# Mutational analysis of a nanobody against a PIN domain-containing protein

The target was a PIN domain-containing protein from Bacillota.

Target sequence: MNKKMIVDTNILIRLFTKDDDTQIEQLVQLIEQGDIAFHVQSIVLLEAYWVLRKVYNFDKETILRVFEDFIEADEVELDEDGLVQRVLAHFRGVNVDLVNVYLAEKSKSLELSVLTWNAKDFRKLECEFYRPQDLI

Starting nanobody sequence: EVQLVESGGGLVQPGGSLRLSCAASGFKFGTLLGIGWVRRAPGKGEELVAYIRARRQKTWYADSVKGRFTISADISKNTAYLQMNSLRVEDTAVYYCARLFVLNLGGGSVLYWGQGTLVTVSS

The predicted pose of the binder on its target:
């Protein structure tokens, strides 16, 4: 029976960058044992994206390819069915910060409008949004 | 104990075909790690040829072999296969079955190597 464990951002960074040989060897051993399933929260993927983009300077397409392959793995459980898949697919087609794409997808799933001053970005995201001045 | 046992190498004429097999033991095929083939030709470094992430049958091929080689896996037999068609002299190499970590942004890495099987393509 697989034990589920929440992974933090640094676990993901080690898996994807292999900039520490000892830590990646430990993670590989855990994966090979097959006793652990990785529970991945959406917020951790968003943070990992930012770190890989800004700290490690990987390009968007390369990161998305790896993320999409990772979340399909049998050993990976996501916090909300389908959400991250939709977010990544949507994000591939727009030039908008990943957090805002996430909010647009949550807006659709929760059936809630987004309150934002950034009408420029949210107009591109196909969700219902309002600026504060629109509601006064 | 992890073992990767290759078979199916040999001598073949240009244009011919070979099928390599890799019987794996000591682990079951999952989908975070891949299995595939790395080759070493005389005077050249290592070249990742192809890999598969087995349950989903997600494949990758080097440009040098794309369209000519096909990788597959039989999960019930814990075995991977490389069908090599339209072989050329430059495909001559020792082919190693490899257990791979392919989700690395800097390129894949080999976790375990097989013993290797020689493929010679010559008239």
């Amino acid at each position: 029976m697989n034990k589920k464990m929440i992974v933090d951002t640094n676990i993901l960074i080690r898996l994807f960058t292999k900039d520490d040989d000892t830590q990646i060897e430990q993670l590989v051993q855990l994966i090979e044992q097959g006793d652990i399933a990785f529970h991945v929260q959406s917020i951790v993927l968003l943070e990992a994206y930012w770190v890989l983009r800004k700290v490690y300077n990987f390009d968007k397409e390369t990161i998305l390819r790896v993320f999409e392959d990772f979340i399909e793995a049998d050993e990976v459980e996501l916090d909300e069915d389908g959400l991250v898949q939709r977010v990544l697919a949507h994000f591939r087609g727009v030039n908008v910060d990943l957090v805002n794409v996430y909010l647009a997808e949550k807006s659709k799933s929760l059936e809630l409008s987004v309150l934002t001053w950034n009408a420029k970005d949210f107009r591109k995201l196909e969700c219902e949004f309002y600026r504060p001045q629109d509601l006064i | 104990e992890v073992q990767l046992v290759e078979s199916g190498g040999g001598l073949v004429q240009p244009g011919g075909s070979l099928r390599l097999s890799c019987a794996a033991s000591g682990f079951k095929f999952g989908t975070l790690l891949g299995i595939g083939w790395v080759r070493r030709a005389p005077g050249k470094g290592e070249e990742l040829v192809a890999y598969i992430r087995a349950r989903r049958q997600k494949t990758w091929y080097a440009d040098s072999v794309k369209g000519r080689f096909t990788i597959s896996a039989d999960i019930s037999k814990n075995t991977a296969y490389l069908q090599m068609n339209s072989l050329r002299v430059e495909d001559t190499a020792v082919y190693y079955c490899a257990r791979l970590f392919v989700l690395n942004l800097g390129g894949g890495s080999v976790l375990y190597w097989g013993q290797g099987t020689l493929v010679t393509v010559s008239s």

All structures and binding effects were predicted computationally, and none was measured experimentally.

## R53E+G107A

In the starting nanobody, the first template, CDR2 Arg53 formed a salt bridge with target Asp69 and hydrogen-bonded to its backbone, while CDR3 Gly107 had no stable contact. The mutant was predicted to bind worse and could not be placed reliably. Glutamate may have been repelled by Asp69, although neither mutation was examined alone.

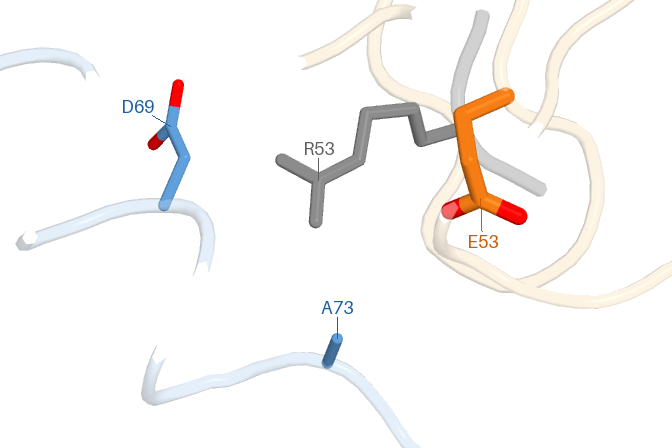
R53E beside target Asp69 and Ala73, with the old side chain gray, the new one orange and target residues blue. Only one of the repeated predictions is pictured each time, with dashes for its possible hydrogen bonds; a bond that most other predictions lack is treated as absent in the text.

## T31W

CDR1 Thr31 lay against target loop residues Ala73 and Asp74, hydrogen-bonding to Glu75 and the Asp74 backbone. With tryptophan, the nanobody was predicted to bind more weakly. No dependable complex emerged, but the bulky indole probably could not replace a small hydroxyl-bearing side chain.

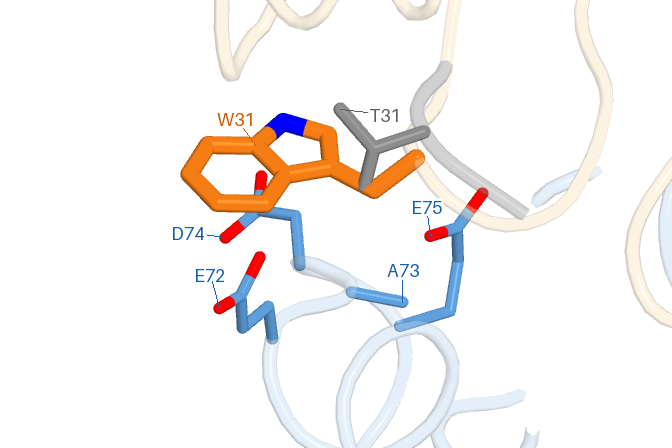
T31W beside target Glu72, Ala73, Asp74 and Glu75.

## R53H+L103V

Binder Arg53 paired with target Asp69, and CDR3 Leu103 rested on the target helix at Asp69 and Phe70. This mutant was predicted to bind worse, and its placement was uncertain. Lost charge, reduced hydrophobic reach or both could have been responsible.

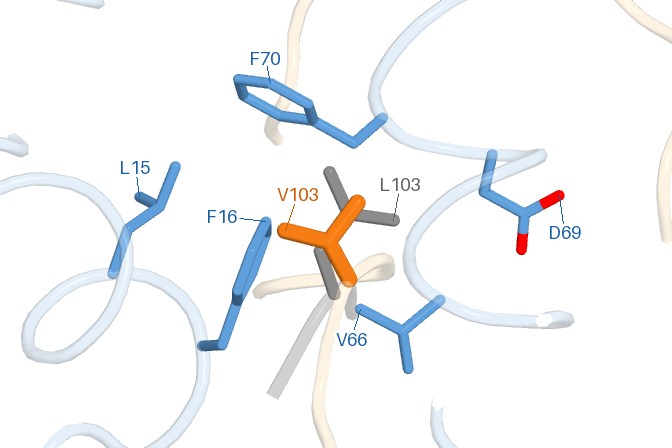
L103V among target Leu15, Phe16, Val66, Asp69 and Phe70.

## R99H

CDR3 Arg99 formed a salt bridge with Glu32 on a target helix. The histidine mutant was predicted to bind more weakly. Its contacts could not be assigned, but a shorter, mostly neutral side chain would be unlikely to preserve that bridge.

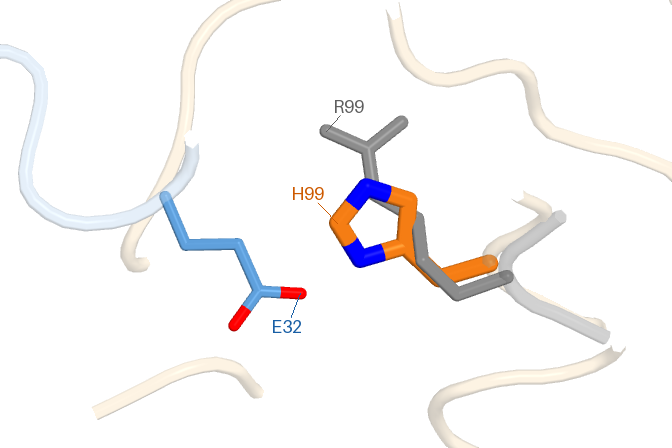
R99H beside target Glu32.

## R99K

Lysine replaced binder Arg99, keeping a positive charge opposite target Glu32. The mutant was predicted to bind worse and gave no trustworthy pose. Charge alone seemed insufficient, perhaps because arginine reaches farther and offers more hydrogen bonds.

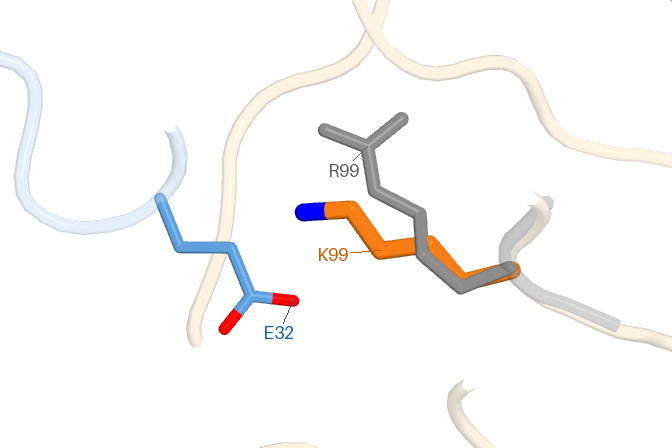
R99K beside target Glu32.

## L32H

CDR1 Leu32 nestled among target Ile31, Phe38, Phe70, Ala73 and Glu75. With histidine there, the nanobody was predicted to bind more weakly. The geometry remained unresolved, though a polar ring plausibly suited this largely hydrophobic patch poorly.

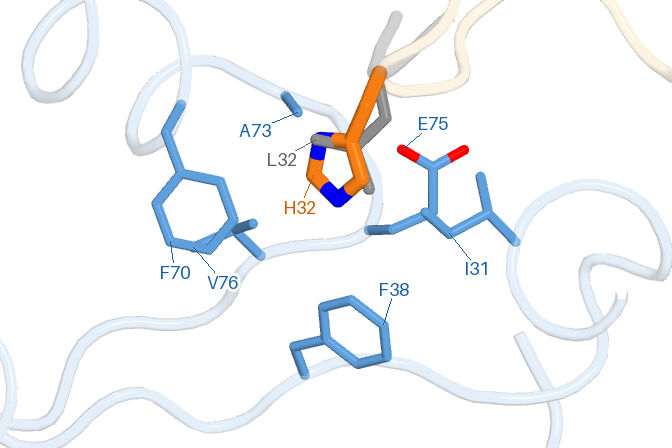
L32H among target residues including Ile31, Phe38 and Phe70.

## G107W

Binder Gly107, which had no lasting contact with the target, became tryptophan. The mutant was predicted to bind worse. No reliable contacts were available to explain this; CDR3 may have needed glycine's flexibility or small size.

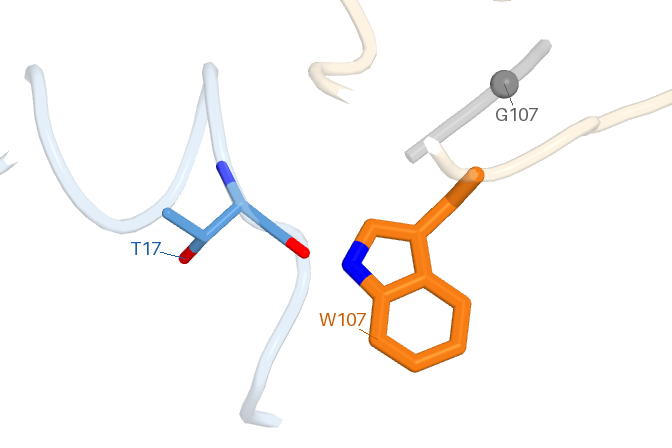
G107W near target Thr17.

## T31S

Serine removed a methyl group from binder Thr31, which touched the target loop from Ala73 to Glu75. This mutant was predicted to bind better and became the template. Ser31 kept the hydrogen bonds and the packing against Ala73, suggesting that the hydroxyl was more easily accommodated on a smaller side chain.

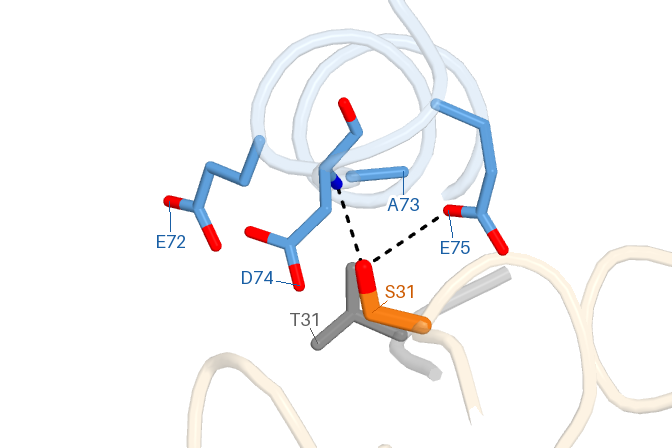
T31S beside target Glu72, Ala73, Asp74 and Glu75.

## R53A+L105F

Binder Arg53 engaged target Asp69, while CDR3 Leu105 occupied a pocket formed by target Phe16, Leu52, Phe58, Thr62, Ile63 and Val66. The double mutant was predicted to bind more weakly. Ala53 made no stable contact, and binder Arg56 and Lys58 lost salt bridges to target Asp74 and Glu72, respectively. Phe105 stayed in the pocket but lacked leucine's backbone hydrogen bond to Phe16, so either mutation could have contributed.

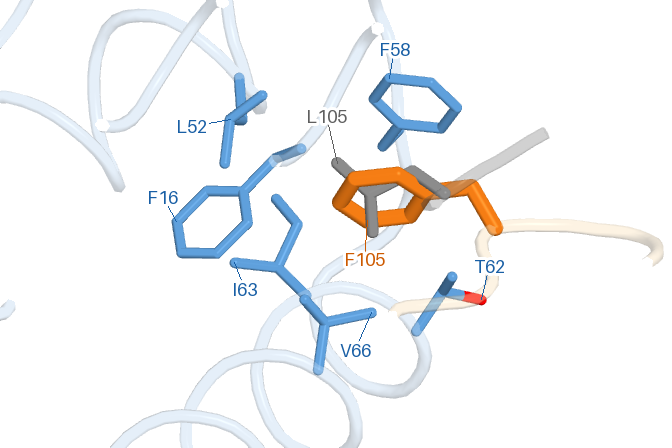
L105F among target Phe16, Leu52, Phe58, Thr62, Ile63 and Val66.

## G30N+R56K

CDR1 Gly30 only grazed target Glu75, whereas CDR2 Arg56 bonded to target Asp74 and the Glu72 backbone. Predicted to bind more tightly, this mutant became the template. Asn30 added a hydrogen bond to target Glu32, and Lys56 preserved arginine's polar contacts while shifting its packing from Glu72 to Ala73. Together these changes may have outweighed the loss of binder Leu32's backbone hydrogen bond to Glu75.

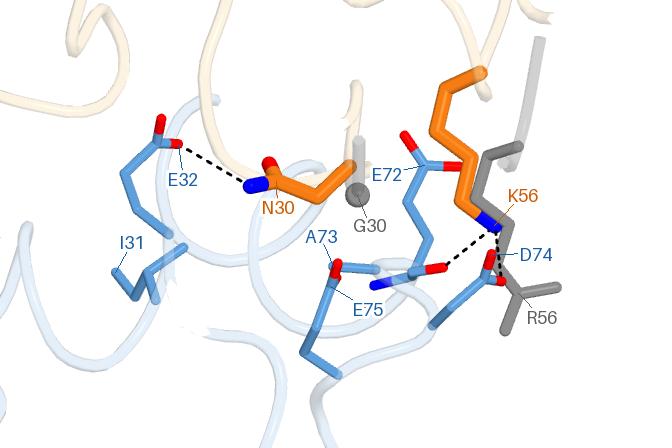
G30N+R56K with target residues including Glu32, Glu72, Ala73 and Asp74.

## L103V

Binder Leu103, lying against target Asp69 and Phe70, was shortened to valine on its own. The mutant was predicted to bind worse. Val103 touched the same residues, so the contacts did not explain the difference; leucine may simply have filled the space more fully.

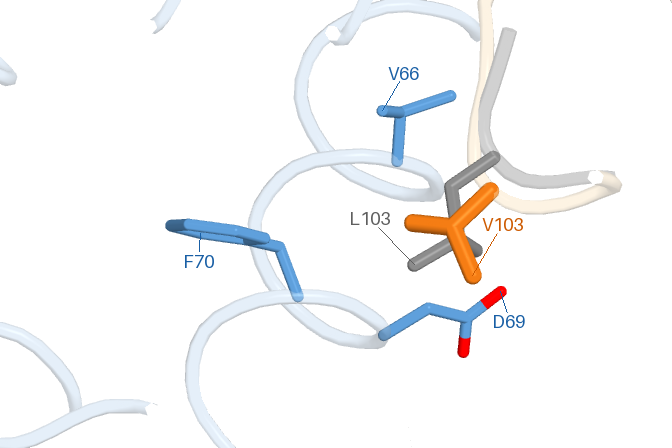
L103V beside target Val66, Asp69 and Phe70.

## F101N

CDR3 Phe101 leaned on target Leu15 and Ile24. The asparagine mutant was predicted to bind better and was adopted as the template. Asn101 hydrogen-bonded to the Leu15 backbone, and binder Leu103 gained contact with target Leu15 and Phe16. Replacing the ring with a small amide may have let the loop settle closer.

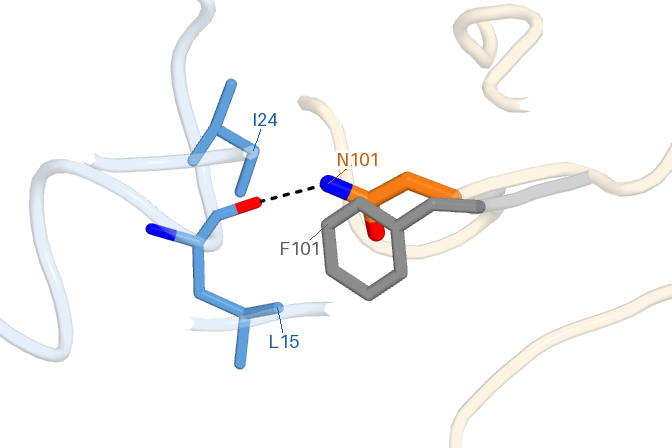
F101N beside target Leu15 and Ile24.

## L32F+L111W

Binder Leu32 sat in the patch around target Phe38 and Phe70, and CDR3 Leu111 touched target Val28. With both enlarged, the nanobody was predicted to bind far more weakly. Yet the new rings kept these contacts, with Phe32 also reaching target Val76 and Trp111 reaching target Ile24. The contacts thus offered no explanation, although crowding at either site was possible.

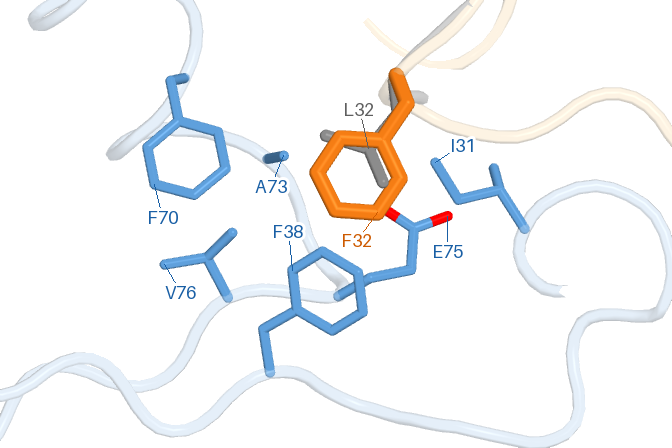
L32F among target residues including Ile31, Phe38, Phe70 and Val76.

## S31N+L105V

Binder Ser31 hydrogen-bonded to target Asp74 and Glu75, and binder Leu105 filled the pocket containing target Leu52. This mutant was predicted to bind far worse. Of serine's hydrogen bonds, Asn31 retained only that from its backbone to Glu75, while Val105 no longer reached Leu52. Binder Asn30 and Lys56 also lost hydrogen bonds. Poorer polar anchoring and shallower packing may both have mattered.

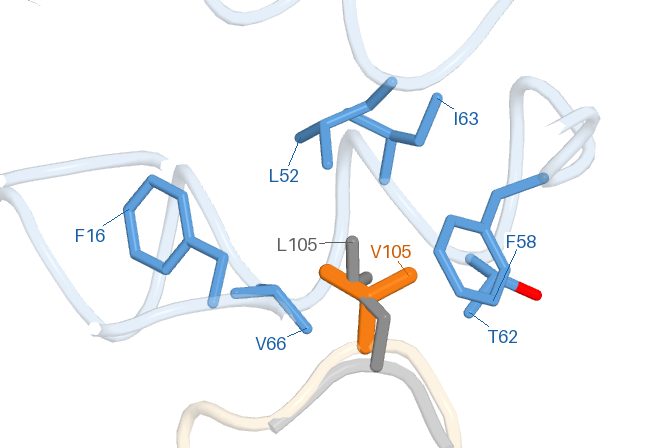
L105V among target Phe16, Leu52, Phe58, Thr62, Ile63 and Val66.

## K28T

CDR1 Lys28 merely brushed target Glu32. The threonine mutant was predicted to bind about as well as the template, which was retained. Thr28 was equally peripheral, probably explaining the tolerance.

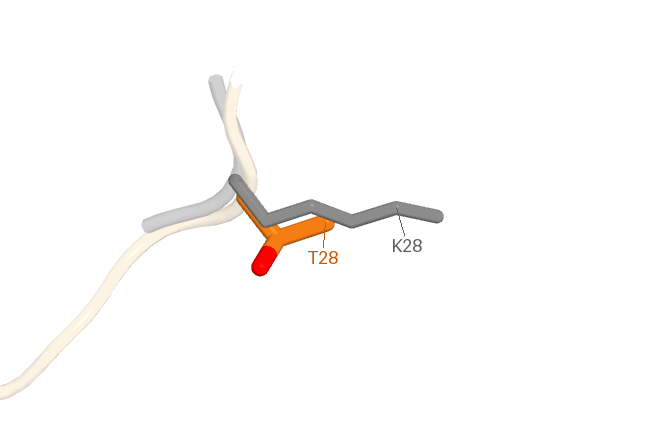
K28T, with no target residue near enough to be drawn.

## R53N+R99K

In the template, Arg53 formed salt bridges with target Asp69 and Glu72, and Arg99 with target Glu32. The mutant was predicted to bind more weakly. Asn53 had no persistent partner, Lys99 scarcely reached Glu32, and binder Asn30 and Leu33 lost their contacts with that glutamate. This agreed with the result for R99K alone, leaving the share of R53N uncertain.

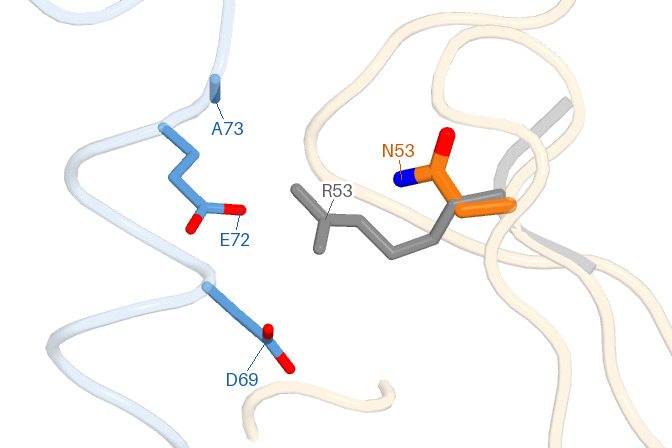
R53N near target Asp69, Glu72 and Ala73.

## T31S+G30N+R56K+F101N

The best design carried these four mutations and was predicted to bind far better than the starting nanobody. Its interface was modelled with moderate confidence.

Final sequence: EVQLVESGGGLVQPGGSLRLSCAASGFKFNSLLGIGWVRRAPGKGEELVAYIRARKQKTWYADSVKGRFTISADISKNTAYLQMNSLRVEDTAVYYCARLNVLNLGGGSVLYWGQGTLVTVSS

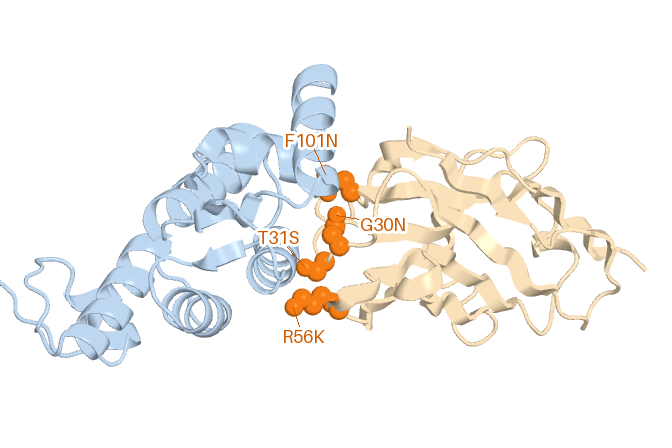
The final complex, with the target pale blue, the binder pale orange and the mutated side chains as orange spheres.

Against the target's hydrophobic surfaces, the predictions favored leucine at binder positions 32, 103 and 105. Its acidic residues were matched by long, positive side chains: binder Arg53 and Lys58 for target Asp69 and Glu72, Lys56 for target Asp74, and specifically arginine at 99 for target Glu32. Small polar binder residues supplied hydrogen bonds: Ser31 to the target's Asp74–Glu75 loop, Asn101 to its Leu15 backbone, and Asn30, introduced only alongside Lys56, to its Glu32.

The predictions disfavored tryptophan at binder positions 31 and 107, histidine at 32, valine at 103, and histidine or lysine at 99. Evidence from paired mutations alone also argued against replacing Arg53, resizing Leu105, placing asparagine at 31, or putting aromatic rings at both 32 and 111.